# Point mutations in a nanobody directed at a HEAT repeat protein

Target, a HEAT repeat-containing protein from Actinomycetes (possibly a single domain of it): MTPEERDLVMDLAVGLGEGPTRTLDEVLAHFGESDGEALALRLLRDAMERQDADDVEMALILHAAADASAEEFLEPLIELFPADWHREYEDIVWMLGRLRSPRTVPTLALATRWVPEYLDWDENRALAVKAIWALGAIPGPEAQEALEGLRDNENEIIRENAVKQLTRRGEL

Starting nanobody (VHH): EVQLQASGGGLVQAGGSLRLSCAASRSLENLRMLGWYRQAPGKQRELVASIYFMDLTDYPDSVKGRFAISRDNAENTVYLQMNSLKPEDTAVYYCNTEVSPDIDFWGQGTQVTVSS

Folding the sequences together gives this model.
Amino acid sequence: MTPEERDLVMDLAVGLGEGPTRTLDEVLAHFGESDGEALALRLLRDAMERQDADDVEMALILHAAADASAEEFLEPLIELFPADWHREYEDIVWMLGRLRSPRTVPTLALATRWVPEYLDWDENRALAVKAIWALGAIPGPEAQEALEGLRDNENEIIRENAVKQLTRRGEL
Amino acid sequence: EVQLQASGGGLVQAGGSLRLSCAASRSLENLRMLGWYRQAPGKQRELVASIYFMDLTDYPDSVKGRFAISRDNAENTVYLQMNSLKPEDTAVYYCNTEVSPDIDFWGQGTQVTVSS
């Protein structure tokens, strides 16, 4: 992306106490696009090819603004998650959970075990907790088995959150 | 895109309780995070309660055990129950929703004043 294109995508983002400065439709018009989800996917794949962490962040902003949920995001997000050149792990976990696909379970399970270096300080294990809650949203036996496996985890925070998700799933 | 309207503020004695409401113009079900923030005079705005995806809640230590965030999806409304109020809880309270990372919308604030 050009600096001007990044600025346009950033106009979808807001700071504390401020409203957005542009609508999604205005940003799409500037790119010559009418489909925000398709644009987000194209920009994400392009950023991944170049291993450009800043452009990945911009593509994920656009993904969220477009309320993207297309199955085509499964493969790129699964591929992106374990890569070591970006810092979007918690946001990817959120996006994978929204897809509600059993195909995300191996990646979400990895997120419950792995601590990226820049999150090494986090004794509350926010990435793992978010991954457990994403697993809780996914139907089927794959997510159930992953959560059940976490009941014996040595970390109390992980055990407690896995139990919460298993309890909620039994009530659904 | 999302319009938020916070209400329910007022004057309350220390030790009292108050319930804030935040009505949203759109459904709350698929948002990344819903939150309550407060800002006292001369201080920075601080988060006091959040609901993350699938109802994961979080609170800072200063209010944990005293404040509770909840939502009513049928009414598109977020609540903040504030119990055991202290004079230091006096602030303007704001509701917020994060549609996505770095994309969020703010409501107008509601004043809460706790007298000793």

The site is largely helical. At its centre, target Trp94 meets side chains from all three of the nanobody's CDR loops, with Asp91 and Lys130 nearby. CDR2 extends toward target Trp133, Ala137 and Arg168, while CDR3 covers a mostly nonpolar area that includes Val14, Ile61, Ala64 and Ala65.

Residues are numbered sequentially along each chain, not by an antibody scheme. Each variant is compared with the template, the best design up to that point. All structures and effects come from a prediction model, and real binding may differ.

## Pro101Arg

Pro101Arg, in CDR3, is predicted to strengthen binding. The proline rests against target Asp91 and Trp94, whereas the arginine forms salt bridges with Glu57 and Glu88 and a hydrogen bond to the Arg87 backbone. A long, positive side chain probably suits this acidic area. Binder Val99 also gains contact with target Ala64, while binder Ser100 leaves Ala64 and Trp94. The variant becomes the template.

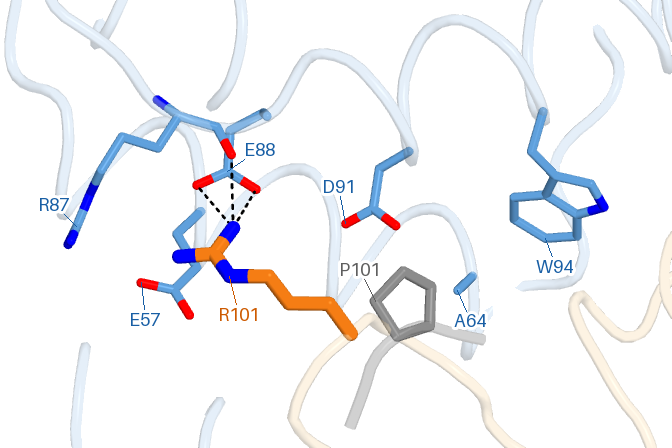
Pro101Arg with target Glu57, Arg87, Glu88, Asp91 and Trp94, showing the old side chain in gray, the new one in orange and target residues in blue. Throughout, dashed lines are the polar contacts of just the one model drawn; the discussion ignores those that don't recur across predictions.

## Glu29Ala

With Glu29Ala in CDR1, the nanobody is predicted to bind much more weakly. The glutamate has no consistent contact with the target, yet the alanine variant cannot be placed reliably. The contacts do not explain this loss, and Glu29 stays.

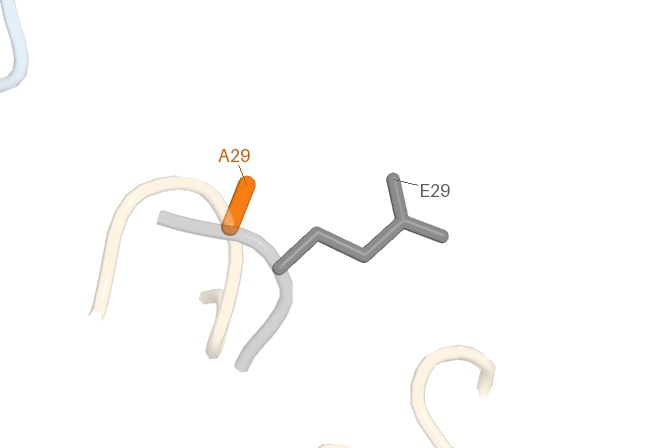
Glu29Ala overlaid on the template's pose, with no target residue near enough to draw.

## Val99Leu

The CDR3 mutation Val99Leu is predicted to tighten binding. Valine lies against target Ala64, and the longer leucine only grazes Ala64 and Trp94. An aliphatic side chain is reasonable in these nonpolar surroundings, but such light contacts do not account for the gain. Leu99 joins Arg101 in the template.

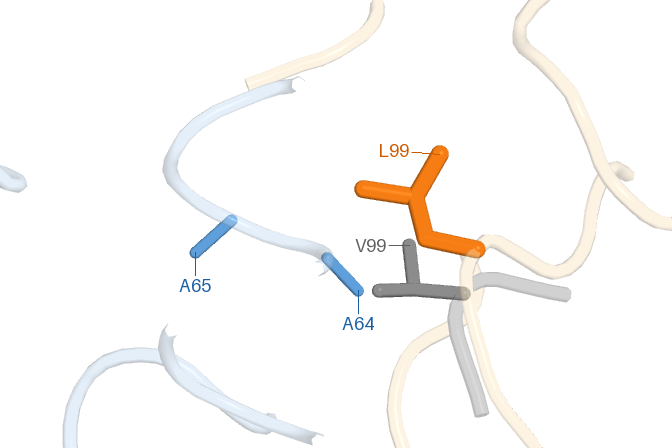
Val99Leu beside target Ala64 and Ala65.

## Asp55Gly

Asp55Gly, in CDR2, is predicted to weaken binding sharply. The aspartate merely brushes target Trp133, and the glycine variant has no dependable binding position. That small contact is an unlikely explanation. Glycine may instead make the loop too flexible, or the negative charge may matter. The template keeps Asp55.

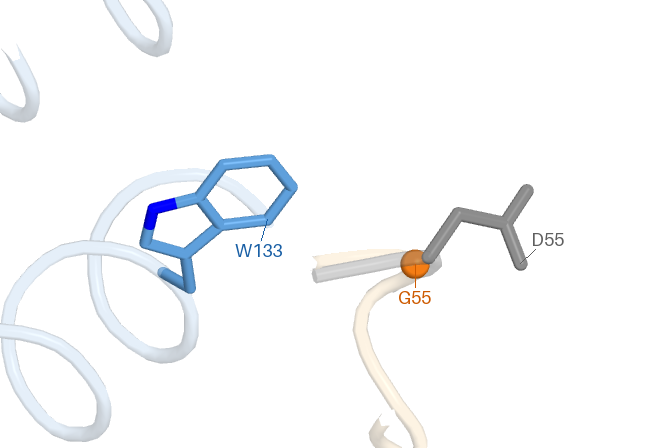
Asp55Gly overlaid on the template's pose, next to target Trp133.

## Leu56Val

The neighbouring mutation, Leu56Val, is predicted to bind far more weakly than the template. Leucine lies against target Val129 and Trp133, and with valine the model cannot settle on a complex. Valine is also hydrophobic, but it is shorter and branches next to the backbone, so it may fail to reach this surface. Leu56 is retained.

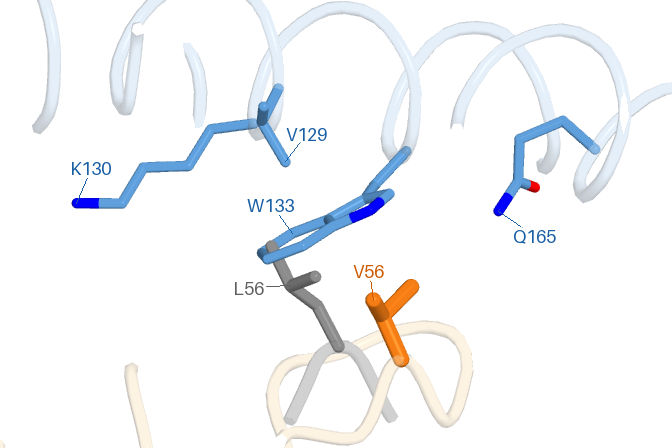
Leu56Val with target Val129, Lys130, Trp133 and Gln165.

## Leu99Gly

Replacing CDR3 Leu99 with glycine is predicted to weaken binding greatly. The leucine's light contacts with target Ala64 and Trp94 give way to an uncertain placement of the whole nanobody. Since valine and leucine both support a modelled complex, a side chain here may help hold CDR3 in shape. The mutation is dropped.

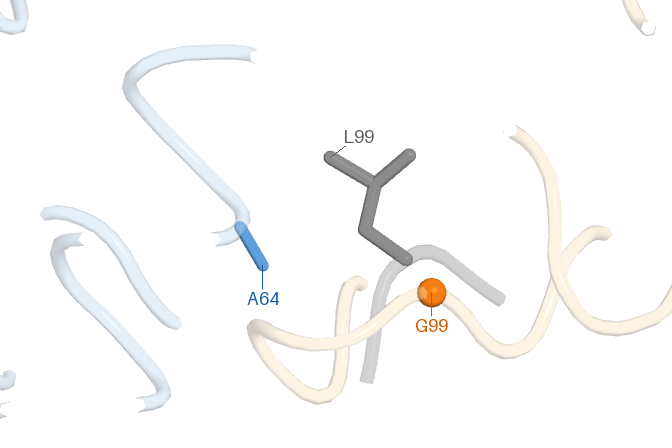
Leu99Gly overlaid on the template's pose, near target Ala64.

## Tyr52Phe

Tyr52Phe, in CDR2, is predicted to weaken binding. Both rings sit against target Trp94 and Lys130, and the variant also shows a hydrogen bond from binder Arg101 to the target Arg87 backbone. The missing hydroxyl may suit the partly polar surroundings, but no lost contact identifies its role. Tyr52 remains.

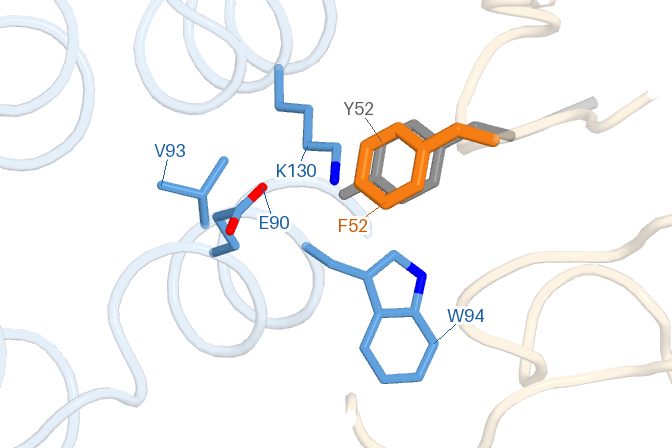
Tyr52Phe among target Glu90, Val93, Trp94 and Lys130.

## Tyr52Thr

With threonine at the same position, the nanobody is predicted to bind far more weakly. Tyrosine covers target Trp94 and Lys130, whereas the threonine variant yields no trustworthy complex. Threonine offers a hydroxyl but lacks the ring's reach and flat face. Together, the two substitutions suggest that the ring matters most and that its hydroxyl adds something. The template is unchanged.

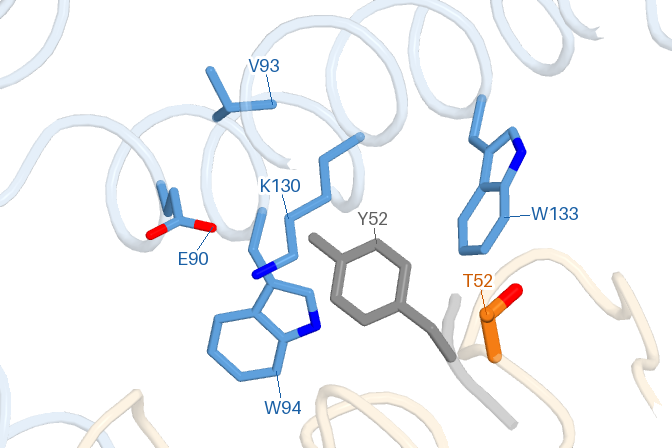
Tyr52Thr with target Glu90, Val93, Trp94, Lys130 and Trp133.

## Arg32Gln

Arg32Gln, in CDR1, is predicted to strengthen binding. The arginine forms a salt bridge with target Asp91 and touches Trp94, but it also brings a positive charge near Lys130. Glutamine keeps the Trp94 contact and hydrogen bonds to Asp91, so it plausibly preserves a polar partnership while relieving repulsion.

Elsewhere, binder Arg101 trades its salt bridges with target Glu57 and Glu88 for one with Glu90. Binder Phe53 gains contact with target Arg100, and binder Trp106 leaves target Gly17. Gln32 is carried forward.

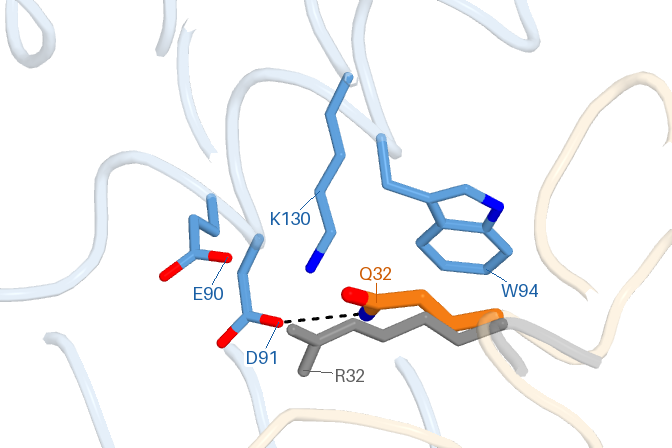
Arg32Gln with target Glu90, Asp91, Trp94 and Lys130.

## Phe105Val

The CDR3 mutation Phe105Val is predicted to weaken binding substantially. Phenylalanine lies against target Val14 and Pro20, while valine makes no lasting contact. Binder Leu99, Arg101 and Asp102 also lose contacts with target Ala64, Asp91 and Glu57, respectively. The large ring therefore appears to anchor this end of the loop, and it is kept.

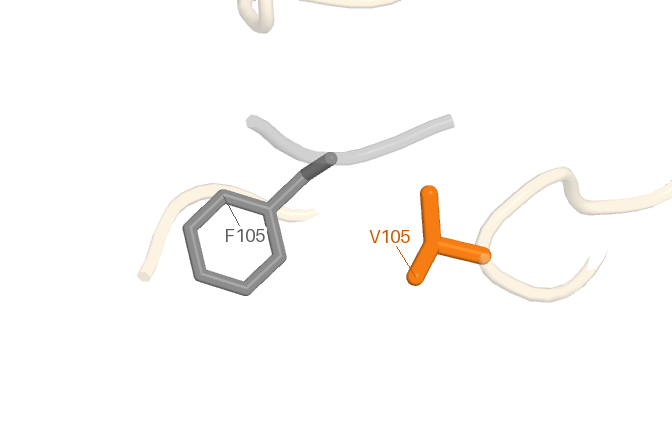
Phe105Val with the template overlaid on the variant's pose and no target residue near enough to draw.

## Phe53Tyr

With Phe53Tyr in CDR2, the nanobody is predicted to bind more tightly. Phenylalanine contacts target Trp94, Gly97, Arg98, Arg100, Ala134 and Ala137. Tyrosine exchanges Arg100 for Trp133, retains the rest and adds hydrogen bonds to the backbone of Val93 and Trp94. Its hydroxyl seems to find polar partners in a pocket that already fits a ring.

The nanobody also moves on the target, which may contribute. Its Glu1 gains backbone hydrogen bonds with target Leu12 and Ala13 and touches Val14. Binder Met54 loses its contacts with target Ala137 and Arg168, and binder Arg26 loses a hydrogen bond to the target Ala65 backbone. This variant becomes the template.

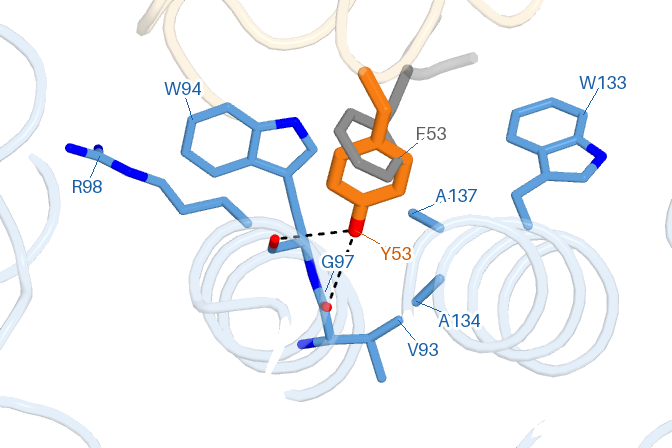
Phe53Tyr with target Val93, Trp94, Gly97, Arg98, Trp133, Ala134 and Ala137.

## Leu99Trp

Leu99Trp is predicted to bind much more weakly. In the current template, this CDR3 leucine fits against target Ala64 and Ala65, but with tryptophan no reliable arrangement emerges. The indole is probably too bulky for the space. Given the glycine result, the position appears to favor a medium-sized aliphatic side chain, and leucine stays.

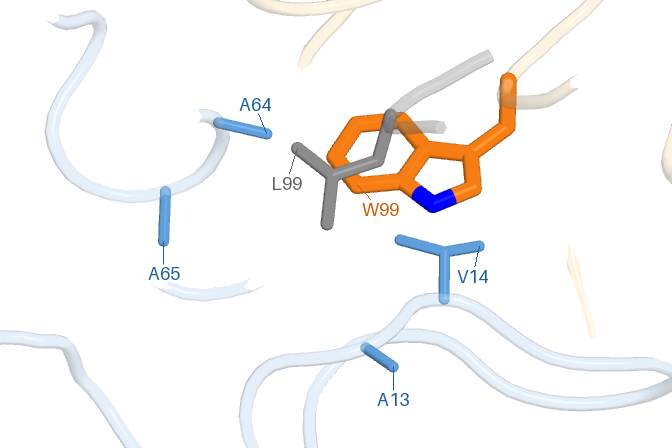
Leu99Trp near target Ala13, Val14, Ala64 and Ala65.

## Arg26Tyr

In CDR1, Arg26Tyr is predicted to weaken binding. The arginine forms a salt bridge with target Asp67 and a hydrogen bond to the Ala64 backbone, while tyrosine rests against Leu16 instead. Binder Gln3 gains contacts with target Leu16, Gly17 and Gly19, but binder Glu1 loses its hold on Leu12, Ala13 and Val14. The new contacts apparently do not repay the lost polar bonds, and the mutation is not adopted.

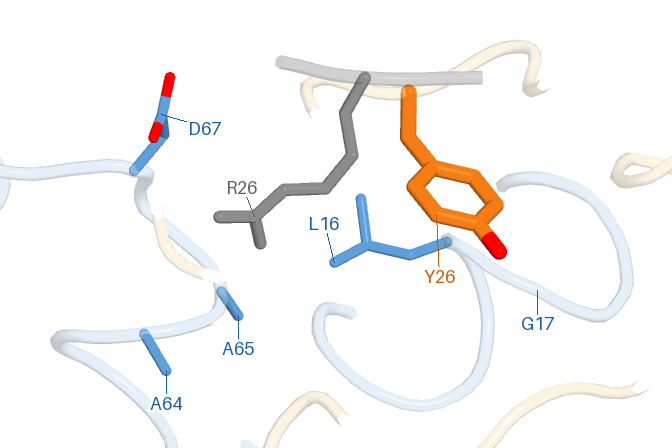
Arg26Tyr with target Leu16, Gly17, Ala64, Ala65 and Asp67.

## Arg26Asn

The asparagine variant, Arg26Asn, is also predicted to bind more weakly. It still touches target Asp67, but the short, neutral side chain makes neither the salt bridge nor the hydrogen bond to Ala64. Both replacements suggest that arginine's charge and reach are useful here, so Arg26 remains.

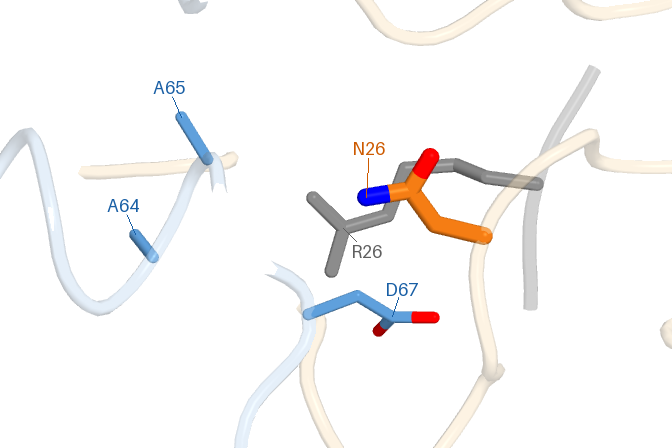
Arg26Asn beside target Ala64, Ala65 and Asp67.

## Gln32Met

Gln32Met, in CDR1, is predicted to weaken binding severely. Glutamine hydrogen bonds to target Asp91 and touches Trp94, whereas the methionine variant cannot be positioned with confidence. Methionine is similar in size but cannot donate that hydrogen bond. Arginine and glutamine both engage Asp91, which suggests that this carboxylate needs a polar partner. Gln32 is kept.

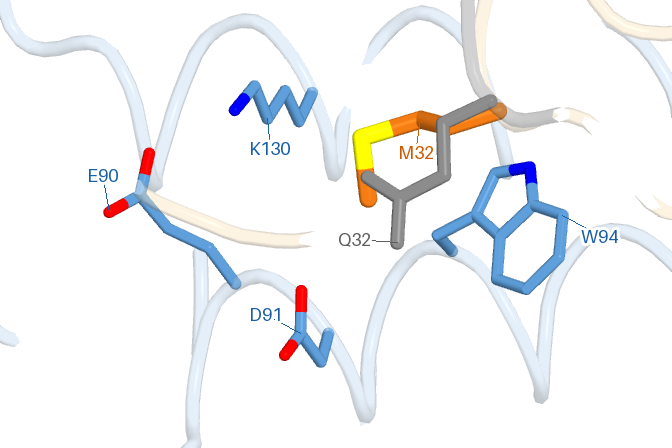
Gln32Met with target Glu90, Asp91, Trp94 and Lys130.

## The resulting design

The best design combines Arg32Gln, Phe53Tyr, Val99Leu and Pro101Arg. It is predicted to bind far more tightly than the starting nanobody, and its interface is modelled with confidence.

Final sequence: EVQLQASGGGLVQAGGSLRLSCAASRSLENLQMLGWYRQAPGKQRELVASIYYMDLTDYPDSVKGRFAISRDNAENTVYLQMNSLKPEDTAVYYCNTELSRDIDFWGQGTQVTVSS

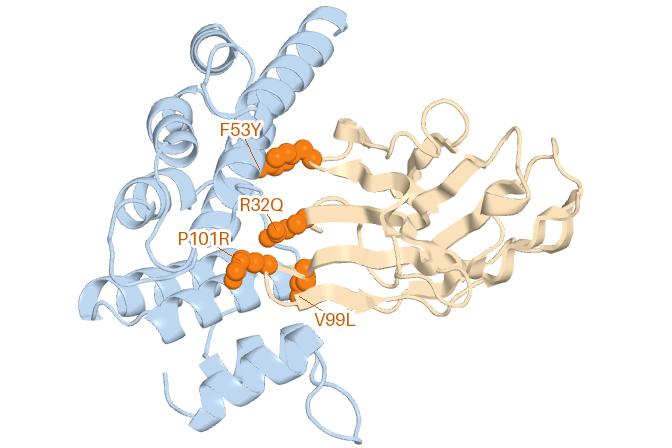
The final complex, with the target in pale blue, the nanobody in pale orange and the side chains that differ from the start as orange spheres.

## What the predictions favor against this target

At the centre, the predictions favor tyrosines at binder positions 52 and 53, both against target Trp94 and Trp133, with Tyr53 also bonding to the helix backbone. Position 32 does best with glutamine, a neutral hydrogen bond donor for target Asp91 that adds no positive charge near Lys130.

Around this core, arginines at binder positions 26 and 101 pair with target Asp67 and Glu90. In the final model, binder Asp55 and Asp58 form salt bridges with target Arg168 and Lys164, although Asp58 is untested. The favored nonpolar contacts are binder Leu56 against target Trp133, Leu99 against Ala64 and Ala65, and Phe105 against Val14.

The predictions argue against shrinking binder residues 52, 56 or 105, placing glycine at 55 or 99, crowding position 99 with tryptophan, and removing the polar group at 32 or the charge at 26. They also favor keeping binder Glu29, which shows that a residue without a consistent target contact is not necessarily free to change.